Researcher: The target is a bacterial glycoside hydrolase family 19 catalytic domain-containing protein, possibly just one domain of it.

Target sequence: MPQATASRIDLYYQPLLTAMPKYGITSELQIAHFLAQLAHESGSFLYPEELASGEAYEGRNDLGNKQPGDGRRFKGRGLIQLTGRANYTRYSQASGQDFLAHPERIANEPLLAVDVACWFWADKRIGAMADRDDVKAVTKAINGQADGPNTHLKARLEFLFRAKALIGI

Starting design: MKWYERLKLILRAILSGKLLIVKNAKGRTIAIVLLDEEIYITPLVEDEEEKKENEAIAKERVKEYLEKKKKEEEKQ

Modelled complex:
Amino acid sequence: MPQATASRIDLYYQPLLTAMPKYGITSELQIAHFLAQLAHESGSFLYPEELASGEAYEGRNDLGNKQPGDGRRFKGRGLIQLTGRANYTRYSQASGQDFLAHPERIANEPLLAVDVACWFWADKRIGAMADRDDVKAVTKAINGQADGPNTHLKARLEFLFRAKALIGI
Amino acid sequence: MKWYERLKLILRAILSGKLLIVKNAKGRTIAIVLLDEEIYITPLVEDEEEKKENEAIAKERVKEYLEKKKKEEEKQ
Repeated sequence: MPQATASRIDLYYQPLLTAMPKYGITSELQIAHFLAQLAHESGSFLYPEELASGEAYEGRNDLGNKQPGDGRRFKGRGLIQLTGRANYTRYSQASGQDFLAHPERIANEPLLAVDVACWFWADKRIGAMADRDDVKAVTKAINGQADGPNTHLKARLEFLFRAKALIGI
Repeated sequence: MKWYERLKLILRAILSGKLLIVKNAKGRTIAIVLLDEEIYITPLVEDEEEKKENEAIAKERVKEYLEKKKKEEEKQ
């Protein structure tokens, strides 16, 4: 599996170099936190699209999934697992592209899979949380919970430690 | 080295399943070793002698780790 890891890095390396500065992910702490969270959320960059069907998201008002089929159409995509009609609409508006018509592009185009993650980070103002090194706040902003059994905080902290060590912080 | 030049190394360290983190006596990380690739990654330090010393310590710790791992496998 080492070759699979190298291939995933090669797939997203240039997209990361492009999108991170575009959205202001430029401080050492922001870079460390962002990469650690992306690695966790994407299953170590294996899954730009959620494996499940999205059926669990049908009818979810908090996701804006009010039309039949919305859960399946707007399941998690991109390295941050953007989920729900509301979020796809907001990203479409921000990017000037129609991801309601073509939601699959967010998973299928590596630049978009990374771009949406950087956009989400900026949209939720997570950079300031990372600048104060607040892993619980960052995790809560991305996952919805700061701690607890479903947040996997220990795994996120391990990714963060590795990133900090290589950045030199 | 600039952060964007280290991005591939950061990603490899984050995604590697077999790595050794080497700390000095004060608990500071002085090296990360990607064991499968035998790549030694050190924090940025300006002192060339400190860098050389950190690399020597890291090589010794890898040797100790591999010897310990070998003994554990022999018991199983």

How does this 76-residue minibinder sit?

Modeller: It has no reliable predicted placement on the target. Every structure and outcome here comes from computation, not from laboratory measurement.

Researcher: The first step changes binder tryptophan 3 to isoleucine and leucine 9 to glutamine.

Modeller: The design is predicted to bind more tightly and becomes the running best. Its first helix now settles on the target, with Ile3 against target Ile31 and Ile167, and Gln9 against target Leu166. Isoleucine may fit that nonpolar patch better than bulky tryptophan, but either change could be responsible.

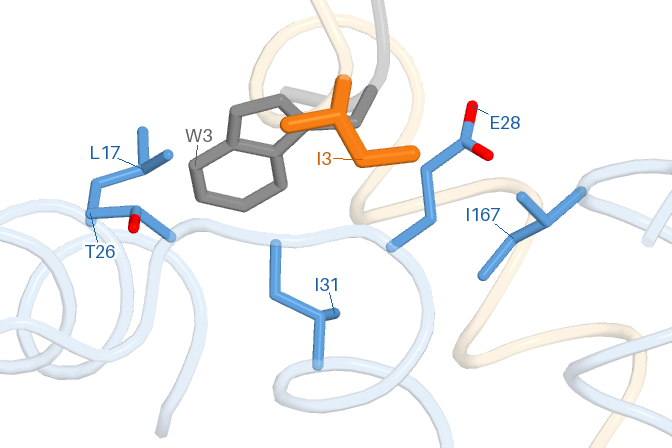
Tryptophan 3 to isoleucine near target Ile31 and Ile167, with the old side chain gray, the new orange and target residues blue. Dashes in these pictures mark polar contacts in a single prediction; the text counts only contacts that most of the models share.

Researcher: What about isoleucine 10 to serine with leucine 44 to valine?

Modeller: That pair is predicted to bind far more weakly, with no dependable placement. In the running best, Ile10 lies against target Ala163, Leu166 and Ile167, while Leu44 only grazes the target. Small, polar serine probably leaves that hydrophobic surface uncovered, though valine may contribute.

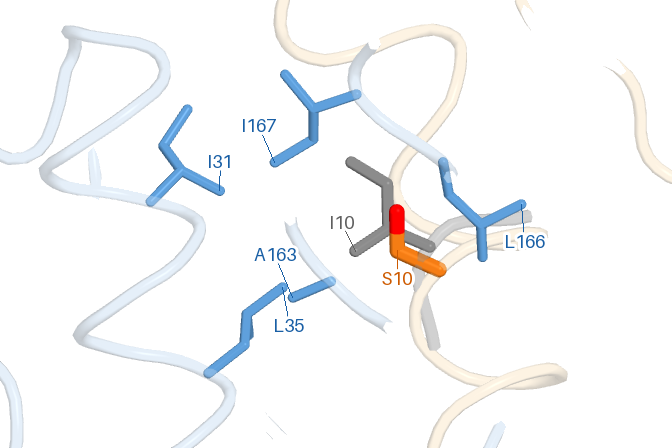
Isoleucine 10 to serine near target Ala163, Leu166 and Ile167.

Researcher: And tyrosine 4 to phenylalanine with leucine 7 to glutamate?

Modeller: Predicted binding is much weaker, and the placement becomes uncertain. Tyr4 normally covers target Leu17, Met20, Pro21 and Ile31 and hydrogen-bonds to the target's Ile25 backbone. Leu7 meets target Tyr13, Leu17 and Met20. Losing the hydroxyl or burying a charge could each be costly.

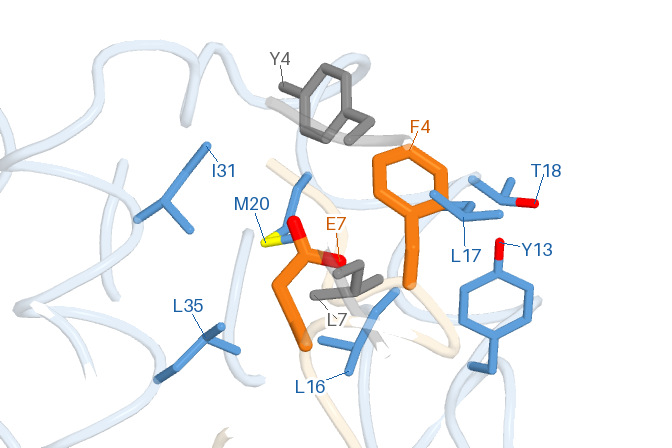
Tyrosine 4 to phenylalanine and leucine 7 to glutamate, overlaid on the earlier pose, near target Tyr13, Leu17 and Met20.

Researcher: Suppose we change tyrosine 4 to tryptophan and arginine 6 to tryptophan.

Modeller: The variant is expected to bind more weakly, without a trustworthy pose. Tyr4 gives up its hydroxyl, and the change replaces an arginine that hydrogen-bonds to the backbone of target Leu166 and Ile167. The large rings probably cannot reproduce those polar contacts.

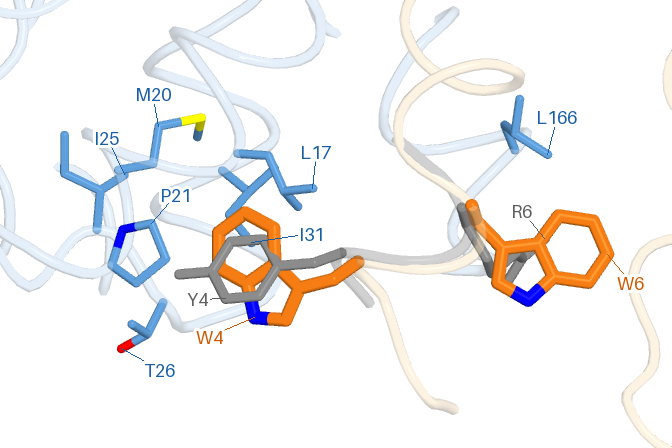
Tyrosine 4 and arginine 6, each changed to tryptophan, near target Met20, Ile25 and Leu166.

Researcher: What does threonine 29 to asparagine do?

Modeller: This design is predicted to bind far more tightly and becomes the running best. Neither residue, in the binder's second strand, touches the target consistently. Elsewhere, binder Leu15 gains target Phe45, Leu19 gains target Glu158 and Ala31 gains target Phe161, while binder Ala13 and Ser16 lose backbone hydrogen bonds to target Arg162. An indirect effect on the binder's shape is plausible, but the contacts don't establish why.

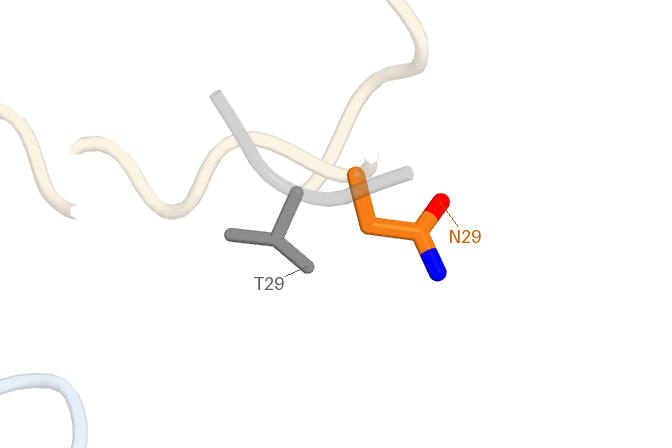
Threonine 29 to asparagine, with the old binder overlaid on the new pose and no target residue close enough to draw.

Researcher: How about isoleucine 14 to alanine with leucine 15 to arginine?

Modeller: Weaker binding is predicted. Ile14 reaches target Leu35, Phe159 and Ala163; alanine keeps only Phe159 of these and adds a backbone hydrogen bond to target Ser44. Arg15 hydrogen-bonds to target Thr5 but loses leucine's packing on target Ile9 and Phe45. The new bonds apparently don't repay the lost hydrophobic contact.

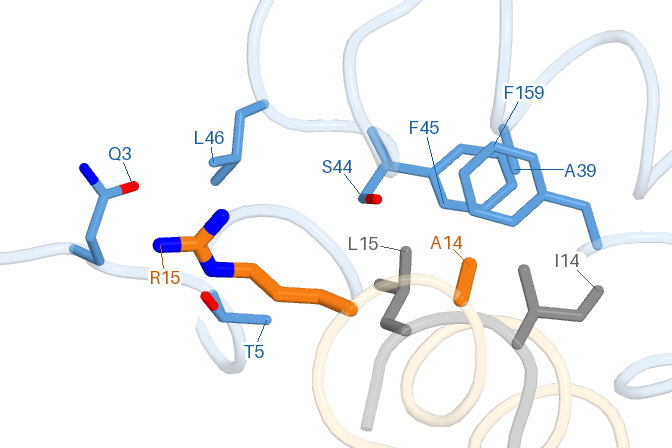
Isoleucine 14 to alanine and leucine 15 to arginine near target Thr5, Ser44, Phe45 and Phe159.

Researcher: Then tyrosine 4 to leucine with leucine 44 to methionine?

Modeller: The model has it binding far more weakly. Leu4 retains target Met20, Pro21 and Ile31 but loses target Leu17 and the hydrogen bond to Ile25. In the running best, binder Leu44 packs against target Ile169 and shares a backbone hydrogen bond with it; methionine meets only target Gly168. Either loss could matter.

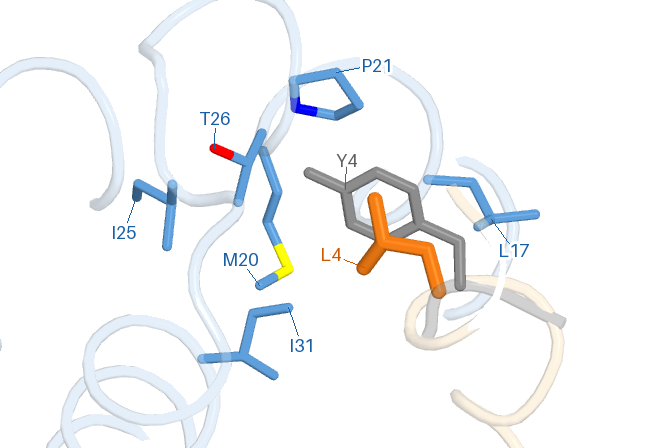
Tyrosine 4 to leucine near target Leu17, Met20, Pro21 and Ile25.

Researcher: What follows from arginine 6 to glutamate and isoleucine 14 to leucine?

Modeller: Much weaker predicted binding. Glu6 loses arginine's hold on target Leu166 and Ile167, plausibly because a carboxylate cannot donate hydrogen bonds to backbone carbonyls. Leu14 keeps isoleucine's partners and adds target Arg162 and Leu166, yet binder Ile10 loses target Ala163 and Ile167. The two effects can't be separated.

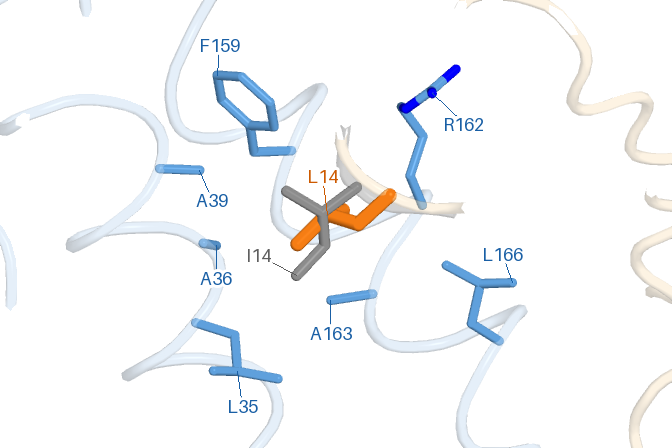
Isoleucine 14 to leucine near target Leu35, Phe159, Arg162 and Leu166.

Researcher: Consider arginine 12 to isoleucine with tyrosine 40 to threonine.

Modeller: Together they are predicted to bind far more weakly. Ile12 still touches target Ile9, as arginine does. Thr40, in the third strand, loses tyrosine's packing against target Ala165 and Leu166, and neighbouring strands shed contacts too. The missing ring is the likelier cause, though it isn't isolated.

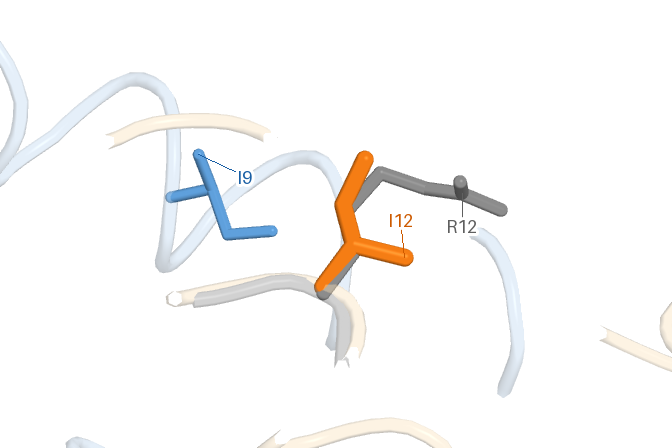
Arginine 12 to isoleucine beside target Ile9.

Researcher: What about proline 43 to tryptophan?

Modeller: Computed binding is far weaker. This loop proline only brushes target Ile169. Tryptophan rests on target Gly168 and makes a backbone hydrogen bond with Ile169, but binder Leu44 loses its own bond and packing there. The loop seems to shift against the end of the target chain.

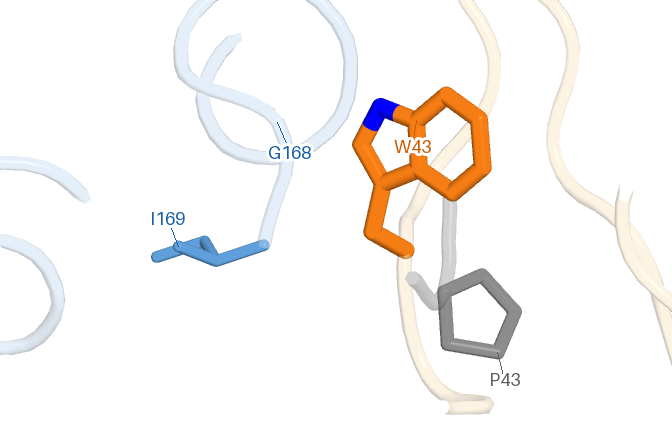
Proline 43 to tryptophan near target Gly168 and Ile169.

Researcher: And proline 43 to threonine?

Modeller: It too is predicted to bind much more weakly. Threonine hydrogen-bonds to the target's Gly168 backbone, while binder Thr42 and Leu44 both lose their bonds to target Ile169. Since a large and a small replacement each disturb Leu44, proline's rigidity probably positions its neighbours.

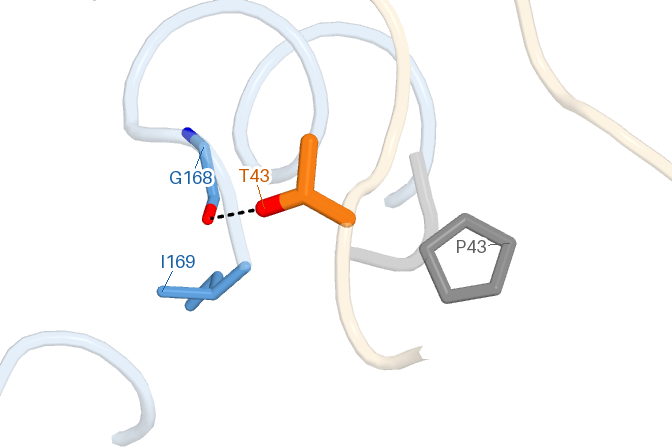
Proline 43 to threonine near target Gly168 and Ile169.

Researcher: How does valine 33 to serine fare?

Modeller: The prediction is much weaker binding. From the second strand, valine packs against target Arg162 and Ala165, whereas serine keeps no stable contact. Valine also favors strand structure, so serine may cost both packing and support for the sheet.

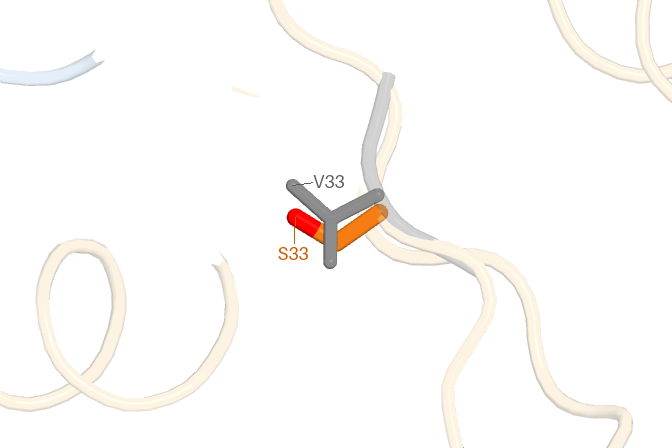
Valine 33 to serine, with the old binder overlaid on the new pose and no target residue close enough to draw.

Researcher: Take isoleucine 14 to serine.

Modeller: That is expected to bind more weakly. Isoleucine fills the space between target Leu35, Phe159 and Ala163, but serine only skims target Ala39, Phe159 and Arg162. This suggests the pocket needs nonpolar bulk.

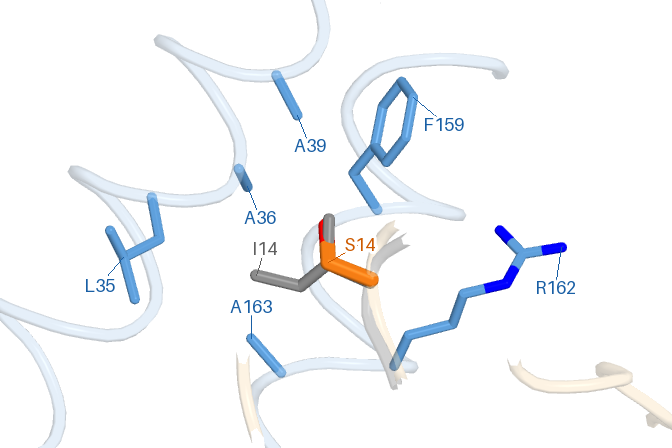
Isoleucine 14 to serine near target Leu35, Ala39, Phe159 and Ala163.

Researcher: What about arginine 12 to lysine?

Modeller: Predicted binding is about the same, and the running best stays. Arginine leans on target Ile9, and lysine touches it more lightly. Both are long and positively charged, which may be all this position needs.

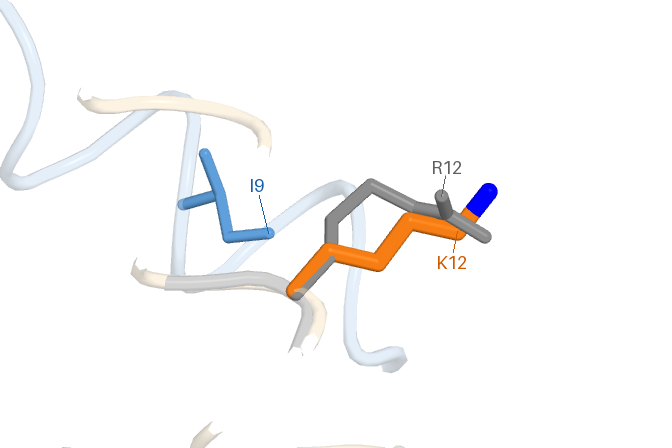
Arginine 12 to lysine beside target Ile9.

Researcher: And methionine 1 to histidine with glycine 17 to glutamate?

Modeller: The pair is predicted to bind far more weakly. His1 loses methionine's contact with target Thr26, and Glu17 loses glycine's backbone hydrogen bond to target Arg162. Glycine allows turns that other residues strain to make, so the loop after the first helix may be distorted.

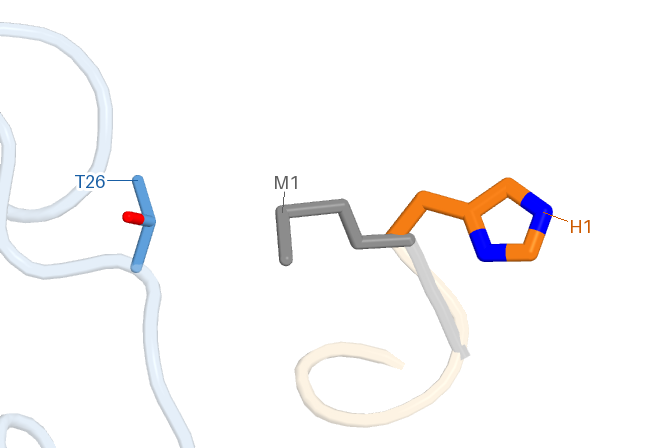
Methionine 1 to histidine beside target Thr26.

Researcher: What happens with isoleucine 14 to glutamate?

Modeller: Binding is predicted to be far weaker, with no convincing pose. A charge among target Leu35, Phe159 and Ala163 would be costly to bury, which may explain why glutamate fares worse than neutral serine.

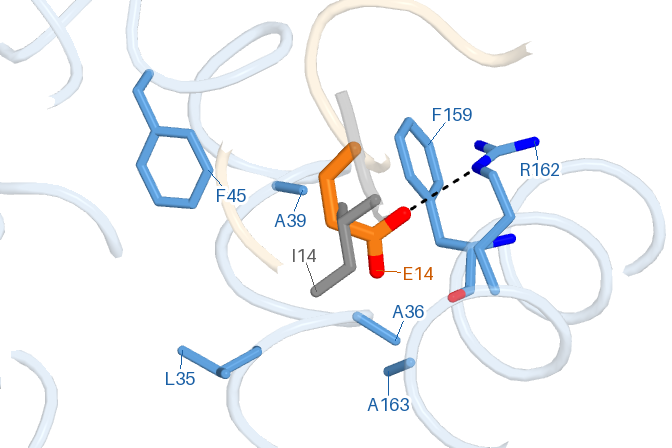
Isoleucine 14 to glutamate near target Leu35, Phe159 and Ala163.

Researcher: How about alanine 13 to lysine?

Modeller: The model expects it to bind much more weakly. Both residues touch target Leu166, but binder Arg6 loses its packing on target Leu166 and Ile167, and Leu7 loses target Met20 while gaining other partners. The longer side chain may nudge the helix, or repel nearby target Arg162.

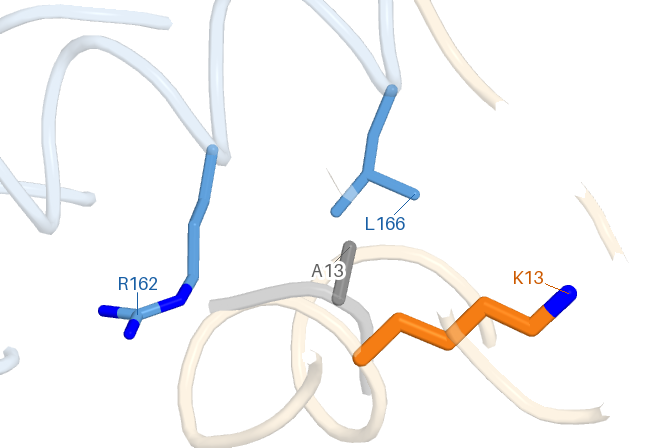
Alanine 13 to lysine near target Arg162 and Leu166.

Researcher: And methionine 1 to glutamate?

Modeller: Predicted binding is essentially unchanged, so the running best stands. Glutamate loses the contact with target Thr26, which therefore looks dispensable. That hints that replacing Gly17 is the costly part of the earlier pair, although histidine isn't tested alone.

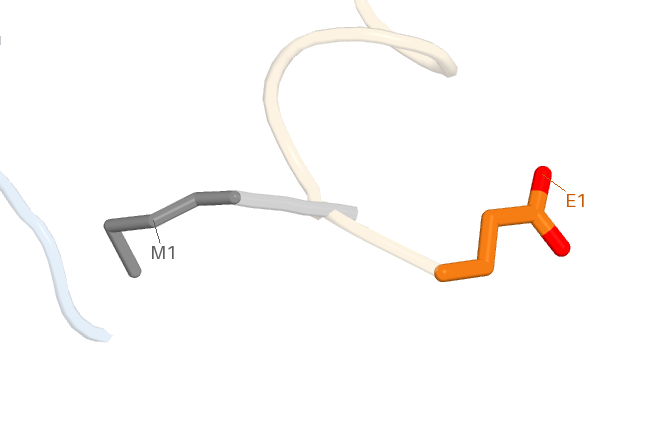
Methionine 1 to glutamate, with the old binder overlaid on the new pose and no target residue close enough to draw.

Researcher: Which design is best overall?

Modeller: The one carrying tryptophan 3 to isoleucine, leucine 9 to glutamine and threonine 29 to asparagine. It is predicted to bind far more tightly than the start, with a confidently modelled interface.

Final design: MKIYERLKQILRAILSGKLLIVKNAKGRNIAIVLLDEEIYITPLVEDEEEKKENEAIAKERVKEYLEKKKKEEEKQ

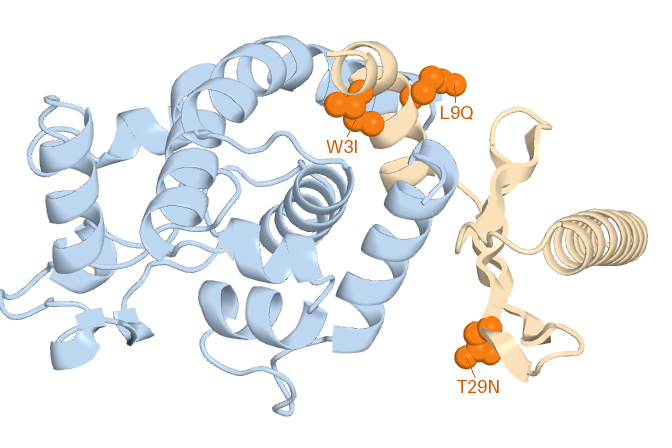
The final complex, with the target pale blue, the binder pale orange and side chains that differ from the start as orange spheres.

Researcher: So what does this target want from a binder?

Modeller: The predictions favor a helix with a hydrophobic face, formed by binder Ile3, Leu7, Ile10, Leu11, Ile14 and Leu15, against the target's nonpolar helical surface. The evidence is clearest at position 14, where serine and glutamate each weaken predicted binding. Binder Tyr4 and Arg6 add hydrogen bonds to the target backbone, though they are only tested in paired changes.

Alongside, the binder's sheet covers target Phe161 to Leu166, favoring nonpolar Val33 and probably aromatic Tyr40. Binder Asn29, Pro43 and probably Gly17 seem to matter through shape, while position 1 tolerates glutamate and position 12 lysine. The predictions argue against small polar or charged residues in the hydrophobic face, lysine in place of binder Ala13, and new contacts that disturb the loop's backbone bonds to target Ile169.